The target is the carrier domain of peramine synthetase ppzA from Metarhizium majus.

Target sequence: QPLTGMERLLCDVWSKVLRLERRTIGPESNFFHLGGDSIAAMKSVGEARKSGIKVAVADVFRHPSLQDLSRQSRYIE

Starting minibinder sequence: MSEEAKGIVALVVRDIKKKVEAEAWTKQQAVDFLEETKAWYFDEARLDSMPESKAIFKSVGEGAHELIKEVLQ

Predicted structure:
Amino acid sequence: QPLTGMERLLCDVWSKVLRLERRTIGPESNFFHLGGDSIAAMKSVGEARKSGIKVAVADVFRHPSLQDLSRQSRYIE
Amino acid sequence: MSEEAKGIVALVVRDIKKKVEAEAWTKQQAVDFLEETKAWYFDEARLDSMPESKAIFKSVGEGAHELIKEVLQ
Repeated sequence: QPLTGMERLLCDVWSKVLRLERRTIGPESNFFHLGGDSIAAMKSVGEARKSGIKVAVADVFRHPSLQDLSRQSRYIE
Repeated sequence: MSEEAKGIVALVVRDIKKKVEAEAWTKQQAVDFLEETKAWYFDEARLDSMPESKAIFKSVGEGAHELIKEVLQ
């Protein structure tokens, strides 16, 4: 199944922050199971902002899968 | 500040302490990360249409700054 637009953008963010190839990250991937920690979570919010994505730090912890986090994320207006 | 945000701050402090104790980070690298994180949360003023989210980010950044000053002395 192809990623949605938001999922693709967040996948790029996770790839950069976690130093993983995009192909290793799928919609059911869990940020913390991929090696993320709280520092990486904070960094991912900052990187997402650079890509025009509004995501709360708390949402990374509440919704750590790529697909669930993308549902909580919004484009910066 | 919510209990959830306090919990997130505690996890950040724990993980920074781990990196410094393991010598993966210098103390200056920890300070630099905190200053960058604080700048991000103040720069989140562009979230004016989401005042609750802005308050949560501000509280997390302020909490992390306070706790990490204590840990990194």

All structures and binding outcomes described here are computed predictions, and none has been measured.

Round 1 introduces I8R/F57Y into the starting binder, and the variant comes out far behind in the prediction. Ile8 in binder helix 1 originally rests against target Ala58 and Phe61, while Phe57 in binder helix 3 meets target Val45 and Val57. The variant cannot be placed reliably, so its contacts are unknown. A charge and a hydroxyl plausibly suit these nonpolar surfaces poorly, but their effects cannot be separated.

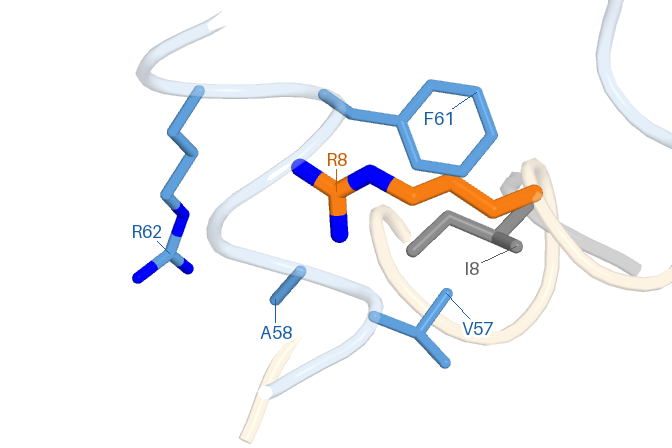
I8R beside target Val57, Ala58, Phe61 and Arg62, with the old side chain gray, the new one orange and target residues blue. Here and below, any dashes link polar atoms that lie close in one sampled model; the text follows the consensus of the predictions, so the two can differ.

In round 2, V12L/D15L is predicted to be very harmful to the starting design. Binder Val12 touches target Met42 and makes a backbone hydrogen bond with target Ser38, and binder Asp15 hydrogen bonds to both the side chain and backbone of that serine. No dependable pose emerges for the variant. A leucine side chain cannot replace the aspartate's hydrogen bonds, and extra bulk at position 12 may also crowd the site.

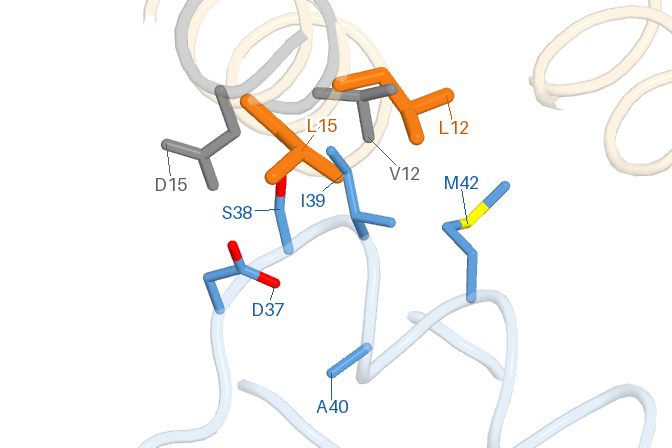
V12L/D15L, overlaid on the earlier design's pose, near target Asp37, Ser38, Ile39 and Met42.

Round 3, D15K/E44W, also falls far behind the start in the prediction. Binder Lys15 removes a like-charge pairing with target Asp37 but gives up the hydrogen bonds to target Ser38. Binder Glu44 only grazes target Arg49, whereas the tryptophan lies against target Lys43 and Gly46. The binder shifts, and its Lys19 and Trp25 leave target Ile39. Together with round 2, this suggests that hydrogen bonding at position 15 matters, although neither round isolates it.

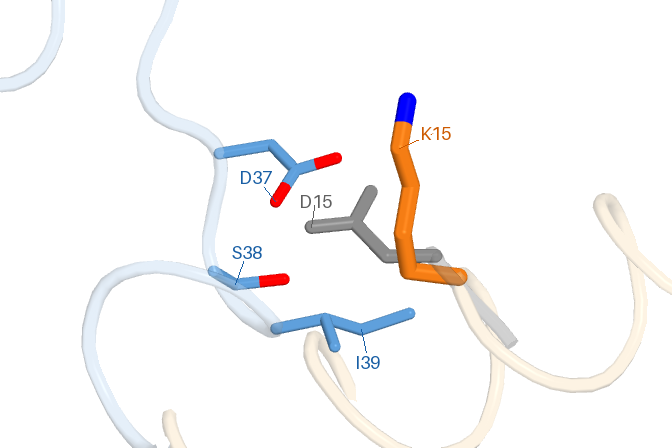
D15K with target Asp37, Ser38 and Ile39.

Round 4 tests I8V/M50D, which is predicted to be strongly harmful. The shorter binder Val8 retains target Phe61 but no longer reaches Ala58. In the binder's loop, Met50 lies against target Lys54, which the aspartate scarcely contacts despite its complementary charge. Binder Phe57 also loses target Val45. Reduced nonpolar contact is a likely cause, and the starting design remains the running best.

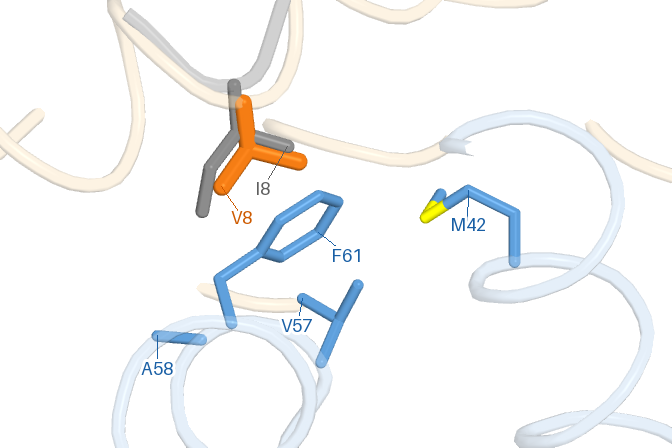
I8V with target Met42, Val57, Ala58 and Phe61.

With D43E/S59G, round 5 comes out far ahead in the prediction. Asp43 in binder helix 2 forms a salt bridge with target Arg49, while the longer glutamate only brushes it. Binder position 59 has no consistent target contact before or after. Elsewhere, binder Ile56 gains target Met42, and binder Trp25 and Phe33 lose target Ile39. These contacts do not readily explain so large a gain. Both mutations are carried forward in the new running best.

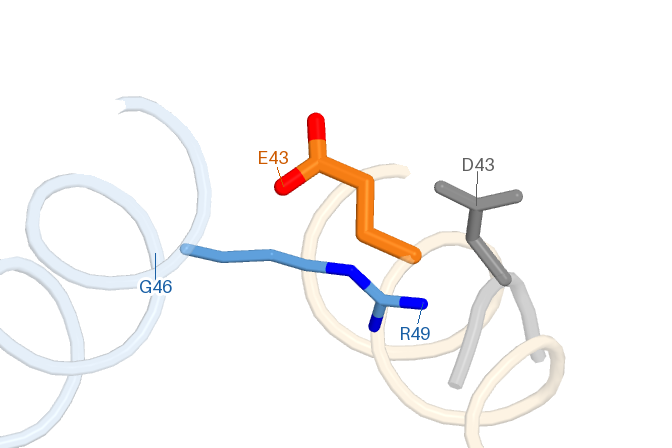
D43E with target Gly46 and Arg49.

Round 6 adds L47W/F57Y to this running best and comes out behind it in the prediction. Binder Trp47 keeps the leucine's contact with target Arg49 and extends to target Ile76. Binder Phe57 touches target Met42, Val45 and Val57, but the tyrosine retains only Met42. Its hydroxyl may be hard to accommodate near the valines, though the bulky tryptophan could also contribute.

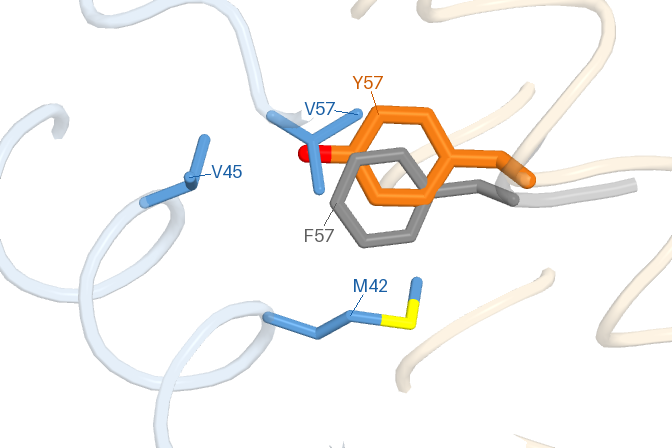
F57Y with target Met42, Val45 and Val57.

The round 7 pair, V12G/I56F, is predicted to be severely harmful. In the running best, binder Val12 sits against target Ser38 and Met42, and binder Ile56 against target Met42 and Val57. The variant's placement is too uncertain to assign contacts. Glycine removes a side chain and tends to destabilize helices, while phenylalanine may overfill the isoleucine's space, so either could disturb the fit around target Met42.

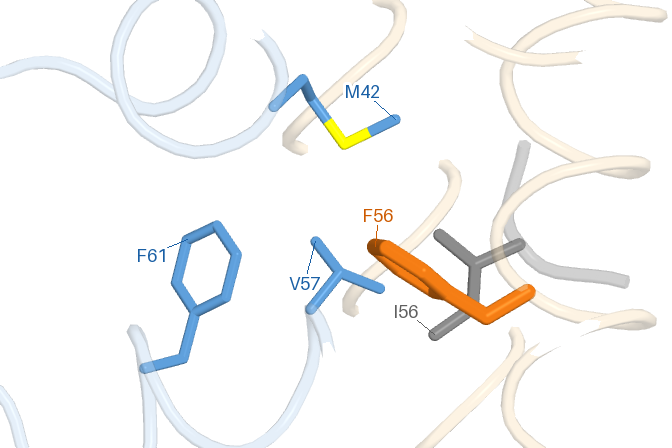
I56F, with the variant superimposed on the earlier design's pose, beside target Met42, Val57 and Phe61.

In round 8, E44I/V60L trails the running best in the prediction. Binder Glu44 has marginal contact with target Val45 and Arg49, and the isoleucine finds no steady partner. Binder Leu60 touches target Met42 as the valine does, so its extra carbon reaches nothing new. Binder Met50 meanwhile loses target Val55 and Ala56, which may account for part of the decline.

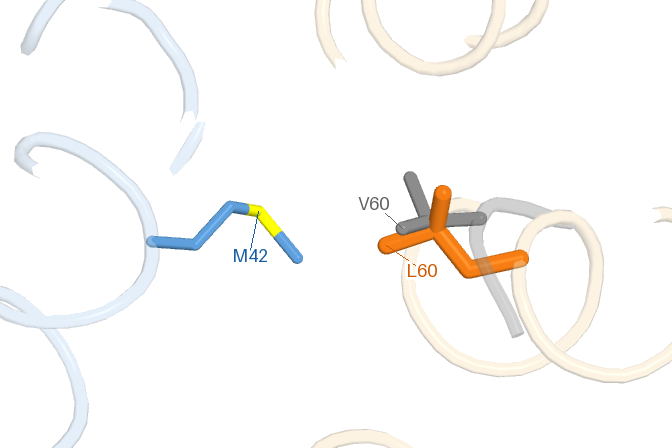
V60L next to target Met42.

Round 9 combines R46D/F57Y, with a harmful predicted effect. Binder Arg46 has no stable target contact, whereas the aspartate forms a salt bridge with target Arg49 and touches target Lys54. Binder Tyr57 keeps target Met42 and Val57 but loses Val45, and the binder's loop loses a hydrogen bond to target Lys54 and its contact with Val55. The added charge pair appears insufficient to offset these losses.

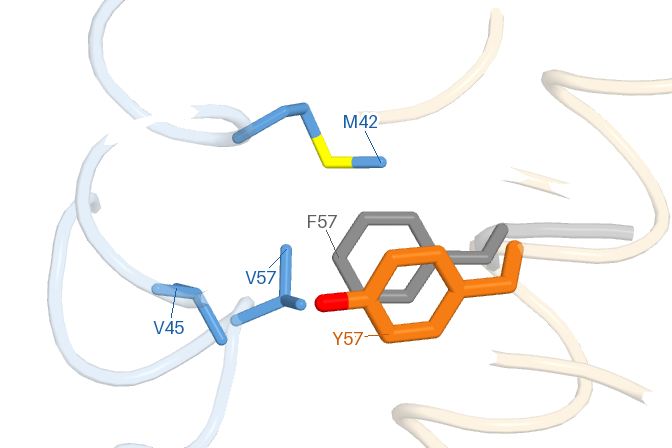
F57Y shown against target Met42, Val45 and Val57.

R46E/S53W puts round 10 far behind in the prediction. Binder position 46 still has no regular partner. Binder Ser53 hydrogen bonds to the backbone of target Val57, but the tryptophan makes no lasting contact, and the pose shifts. A reasonable inference is that a large ring cannot fit where the small serine approaches the target backbone.

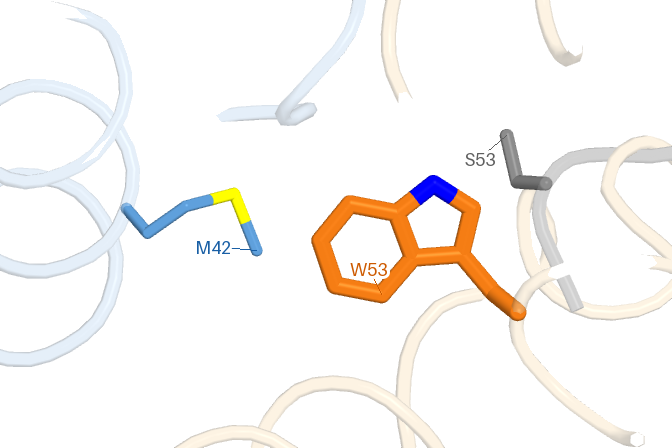
S53W near target Met42, with the old binder overlaid on the new pose.

Round 11, E4A/F57Y, is predicted to be harmful. Glu4 in binder helix 1 lies along target Arg62 and forms a salt bridge with it, and alanine is too short to do either. Binder Tyr57 again lacks the contact with target Val45, and binder Ser53 loses its hydrogen bond to the target backbone. Either mutation could be responsible.

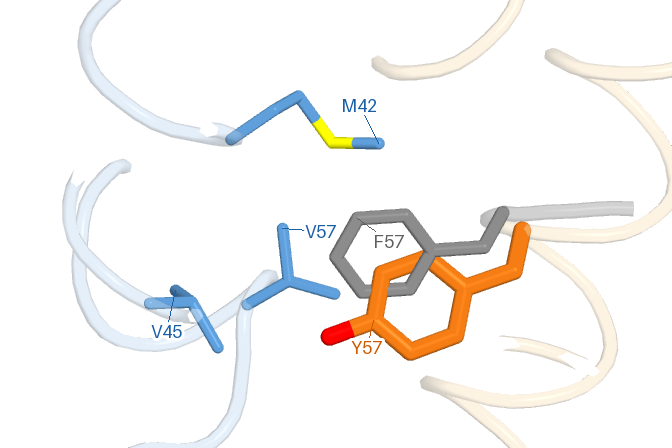
F57Y and nearby target Met42, Val45 and Val57.

In round 12, E4R/F57Y comes out about level in the prediction, leaving the running best unchanged. Binder Arg4 still lies against target Arg62, although like charges now replace the salt bridge. Binder Tyr57 contacts target Met42 and Val57 as in round 11. Those two variants differ only at position 4, which suggests that a long side chain matters more there than the sign of its charge. The result also shows that tyrosine at binder position 57 does not always bring a net predicted loss.

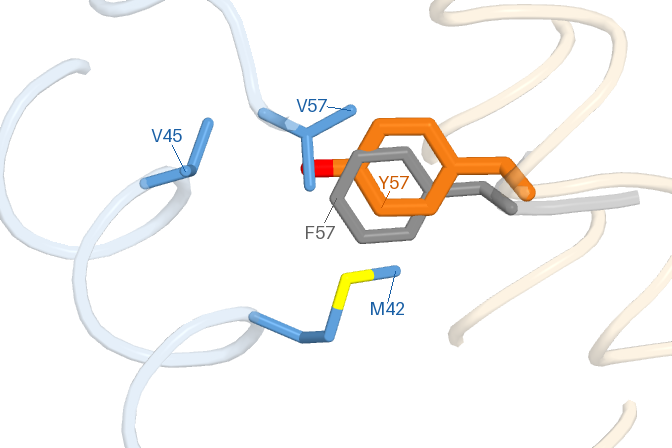
F57Y alongside target Met42, Val45 and Val57.

Round 13 applies E36D/R46I and lands behind the running best in the prediction. Shortening binder Glu36 removes its faint contact with target Lys43. Binder Ile46, unlike the arginine, reaches target Arg49, Lys54 and Ile76, but binder Trp40 loses target Met42 and Lys43. The new contacts may be worth less than those the tryptophan gives up along the target helix.

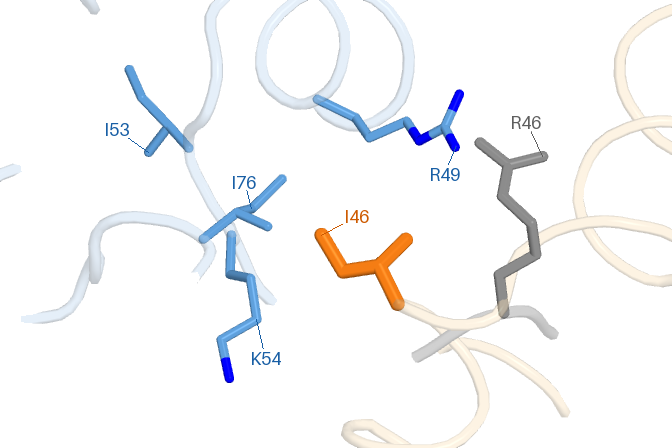
R46I with target Arg49, Ile53, Lys54 and Ile76, the old binder superimposed on the new pose.

The round 14 mutations, E43N/M50R, are predicted to be harmless but no better, and are not kept. Binder Asn43 makes fuller contact with target Arg49 than the glutamate does. Binder Met50 spans target Lys54, Val55 and Ala56, whereas the arginine leaves that loop and sits near the like charge of target Arg62. The contacts do not explain why this is tolerated, though the two mutations may offset each other.

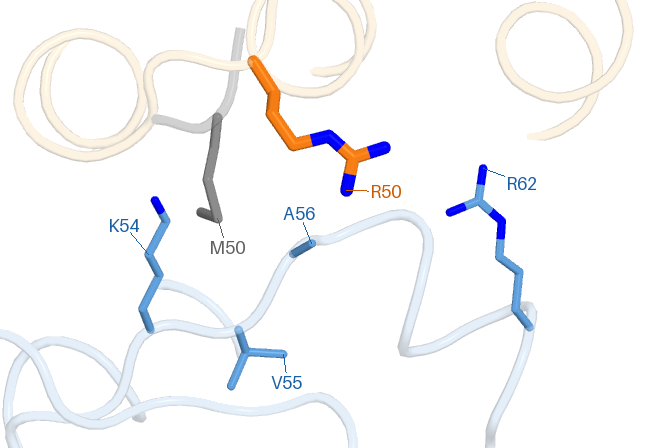
M50R with target Lys54, Val55, Ala56 and Arg62.

For round 15, the prediction places E43D/P51E behind the running best. The restored binder Asp43 replaces a glancing contact with a backbone hydrogen bond to target Arg49, while binder position 51 has no steady contact in either form. Hydrogen bonds from binder Asp15 to the backbone of target Ser38, and from binder Ser49 to target Lys54, are lost. Rounds 5, 14 and 15 are consistent with aspartate being less suitable at position 43 than glutamate or asparagine, but each includes a second mutation.

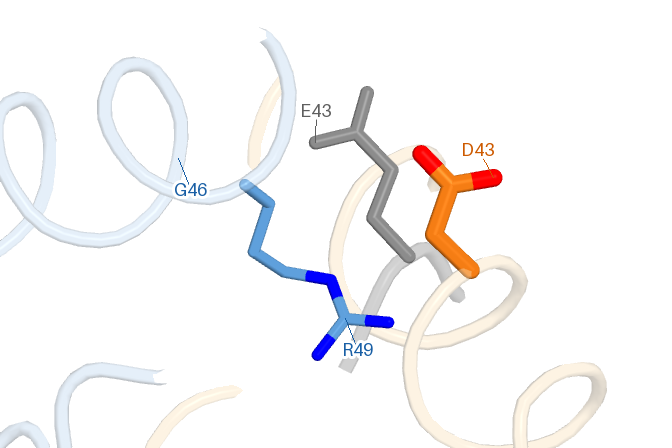
E43D with target Gly46 and Arg49.

Round 16 introduces F33V/S49Q, which is predicted to be very helpful. Neither phenylalanine nor valine at binder position 33 contacts the target steadily in this background, and binder Gln49 gives up the serine's hydrogen bond to target Lys54. Elsewhere, binder Tyr41 gains target Met42 and binder Ser53 settles against target Val57, while binder Leu11 leaves target Phe61. Binder Asp15 is no longer close to the like charge of target Asp37, but loses its bond to the backbone of target Ser38. The benefit may be indirect, through the seating of the binder's helices, and cannot be assigned to either mutation. Both are carried forward.

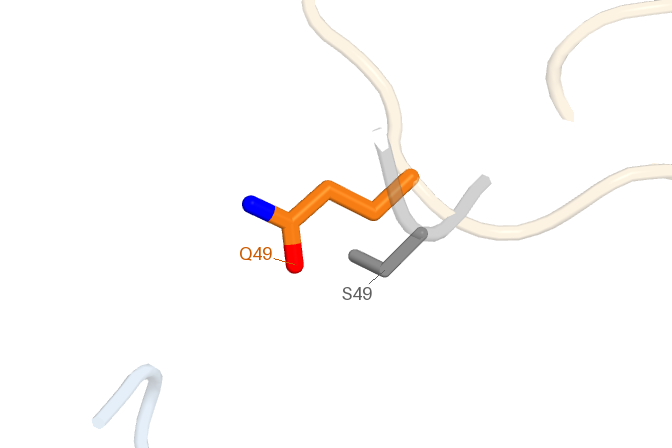
S49Q, with the old binder overlaid on the new pose and no target residue near enough to be drawn.

The overall best design carries F33V/D43E/S49Q/S59G and comes out far ahead of the start in the prediction, with a confidently modelled interface.

Its sequence is: MSEEAKGIVALVVRDIKKKVEAEAWTKQQAVDVLEETKAWYFEEARLDQMPESKAIFKGVGEGAHELIKEVLQ

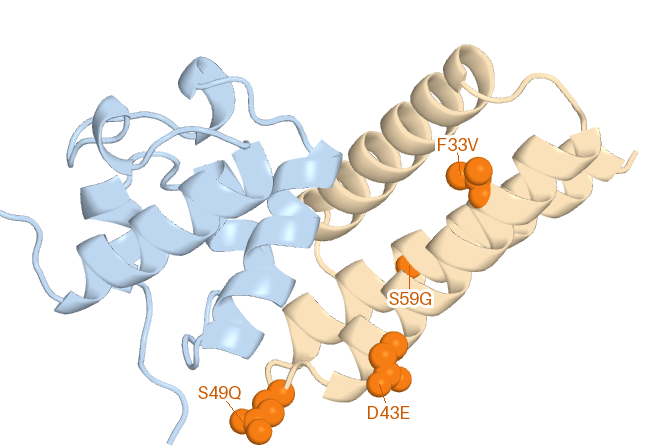
The whole final complex, with the target pale blue, the binder pale orange and side chains that differ from the start shown as orange spheres.

The predictions favor a binder that covers the target's nonpolar surface with closely fitting hydrophobic side chains. Binder Ile8 meets target Ala58 and Phe61, and binder Ile16 meets target Ile39. Binder Val12, Tyr41, Ile56 and Phe57 surround target Met42, with the last two extending to target Val57. Phenylalanine is the safer choice at binder position 57, since it also reaches target Val45, which tyrosine never does. Binder Trp40 and Leu47 lie against target Lys43 and Arg49, respectively. Binder Met50 covers the target loop from Lys54 to Ala56, although arginine is tolerated there in one pairing.

Among polar contacts, the predictions favor binder Asp15 hydrogen bonding to target Ser38, a small hydroxyl side chain at binder position 53 for the backbone of target Val57, and a long side chain at binder position 4 beside target Arg62. In the best design, binder Glu44 supplies the salt bridge to target Arg49.

Because mutations come in pairs, what to avoid is inferred: charge or reduced size at binder position 8, glycine or added bulk at 12, loss of hydrogen bonding at 15, aspartate at 43 or 50, and large rings at 53 or 56. An extra salt bridge or contact does not by itself ensure better predicted binding. Both large gains come from residues with little or no direct contact afterward, so the predictions appear to favor preserving the central contacts while varying the positions around them.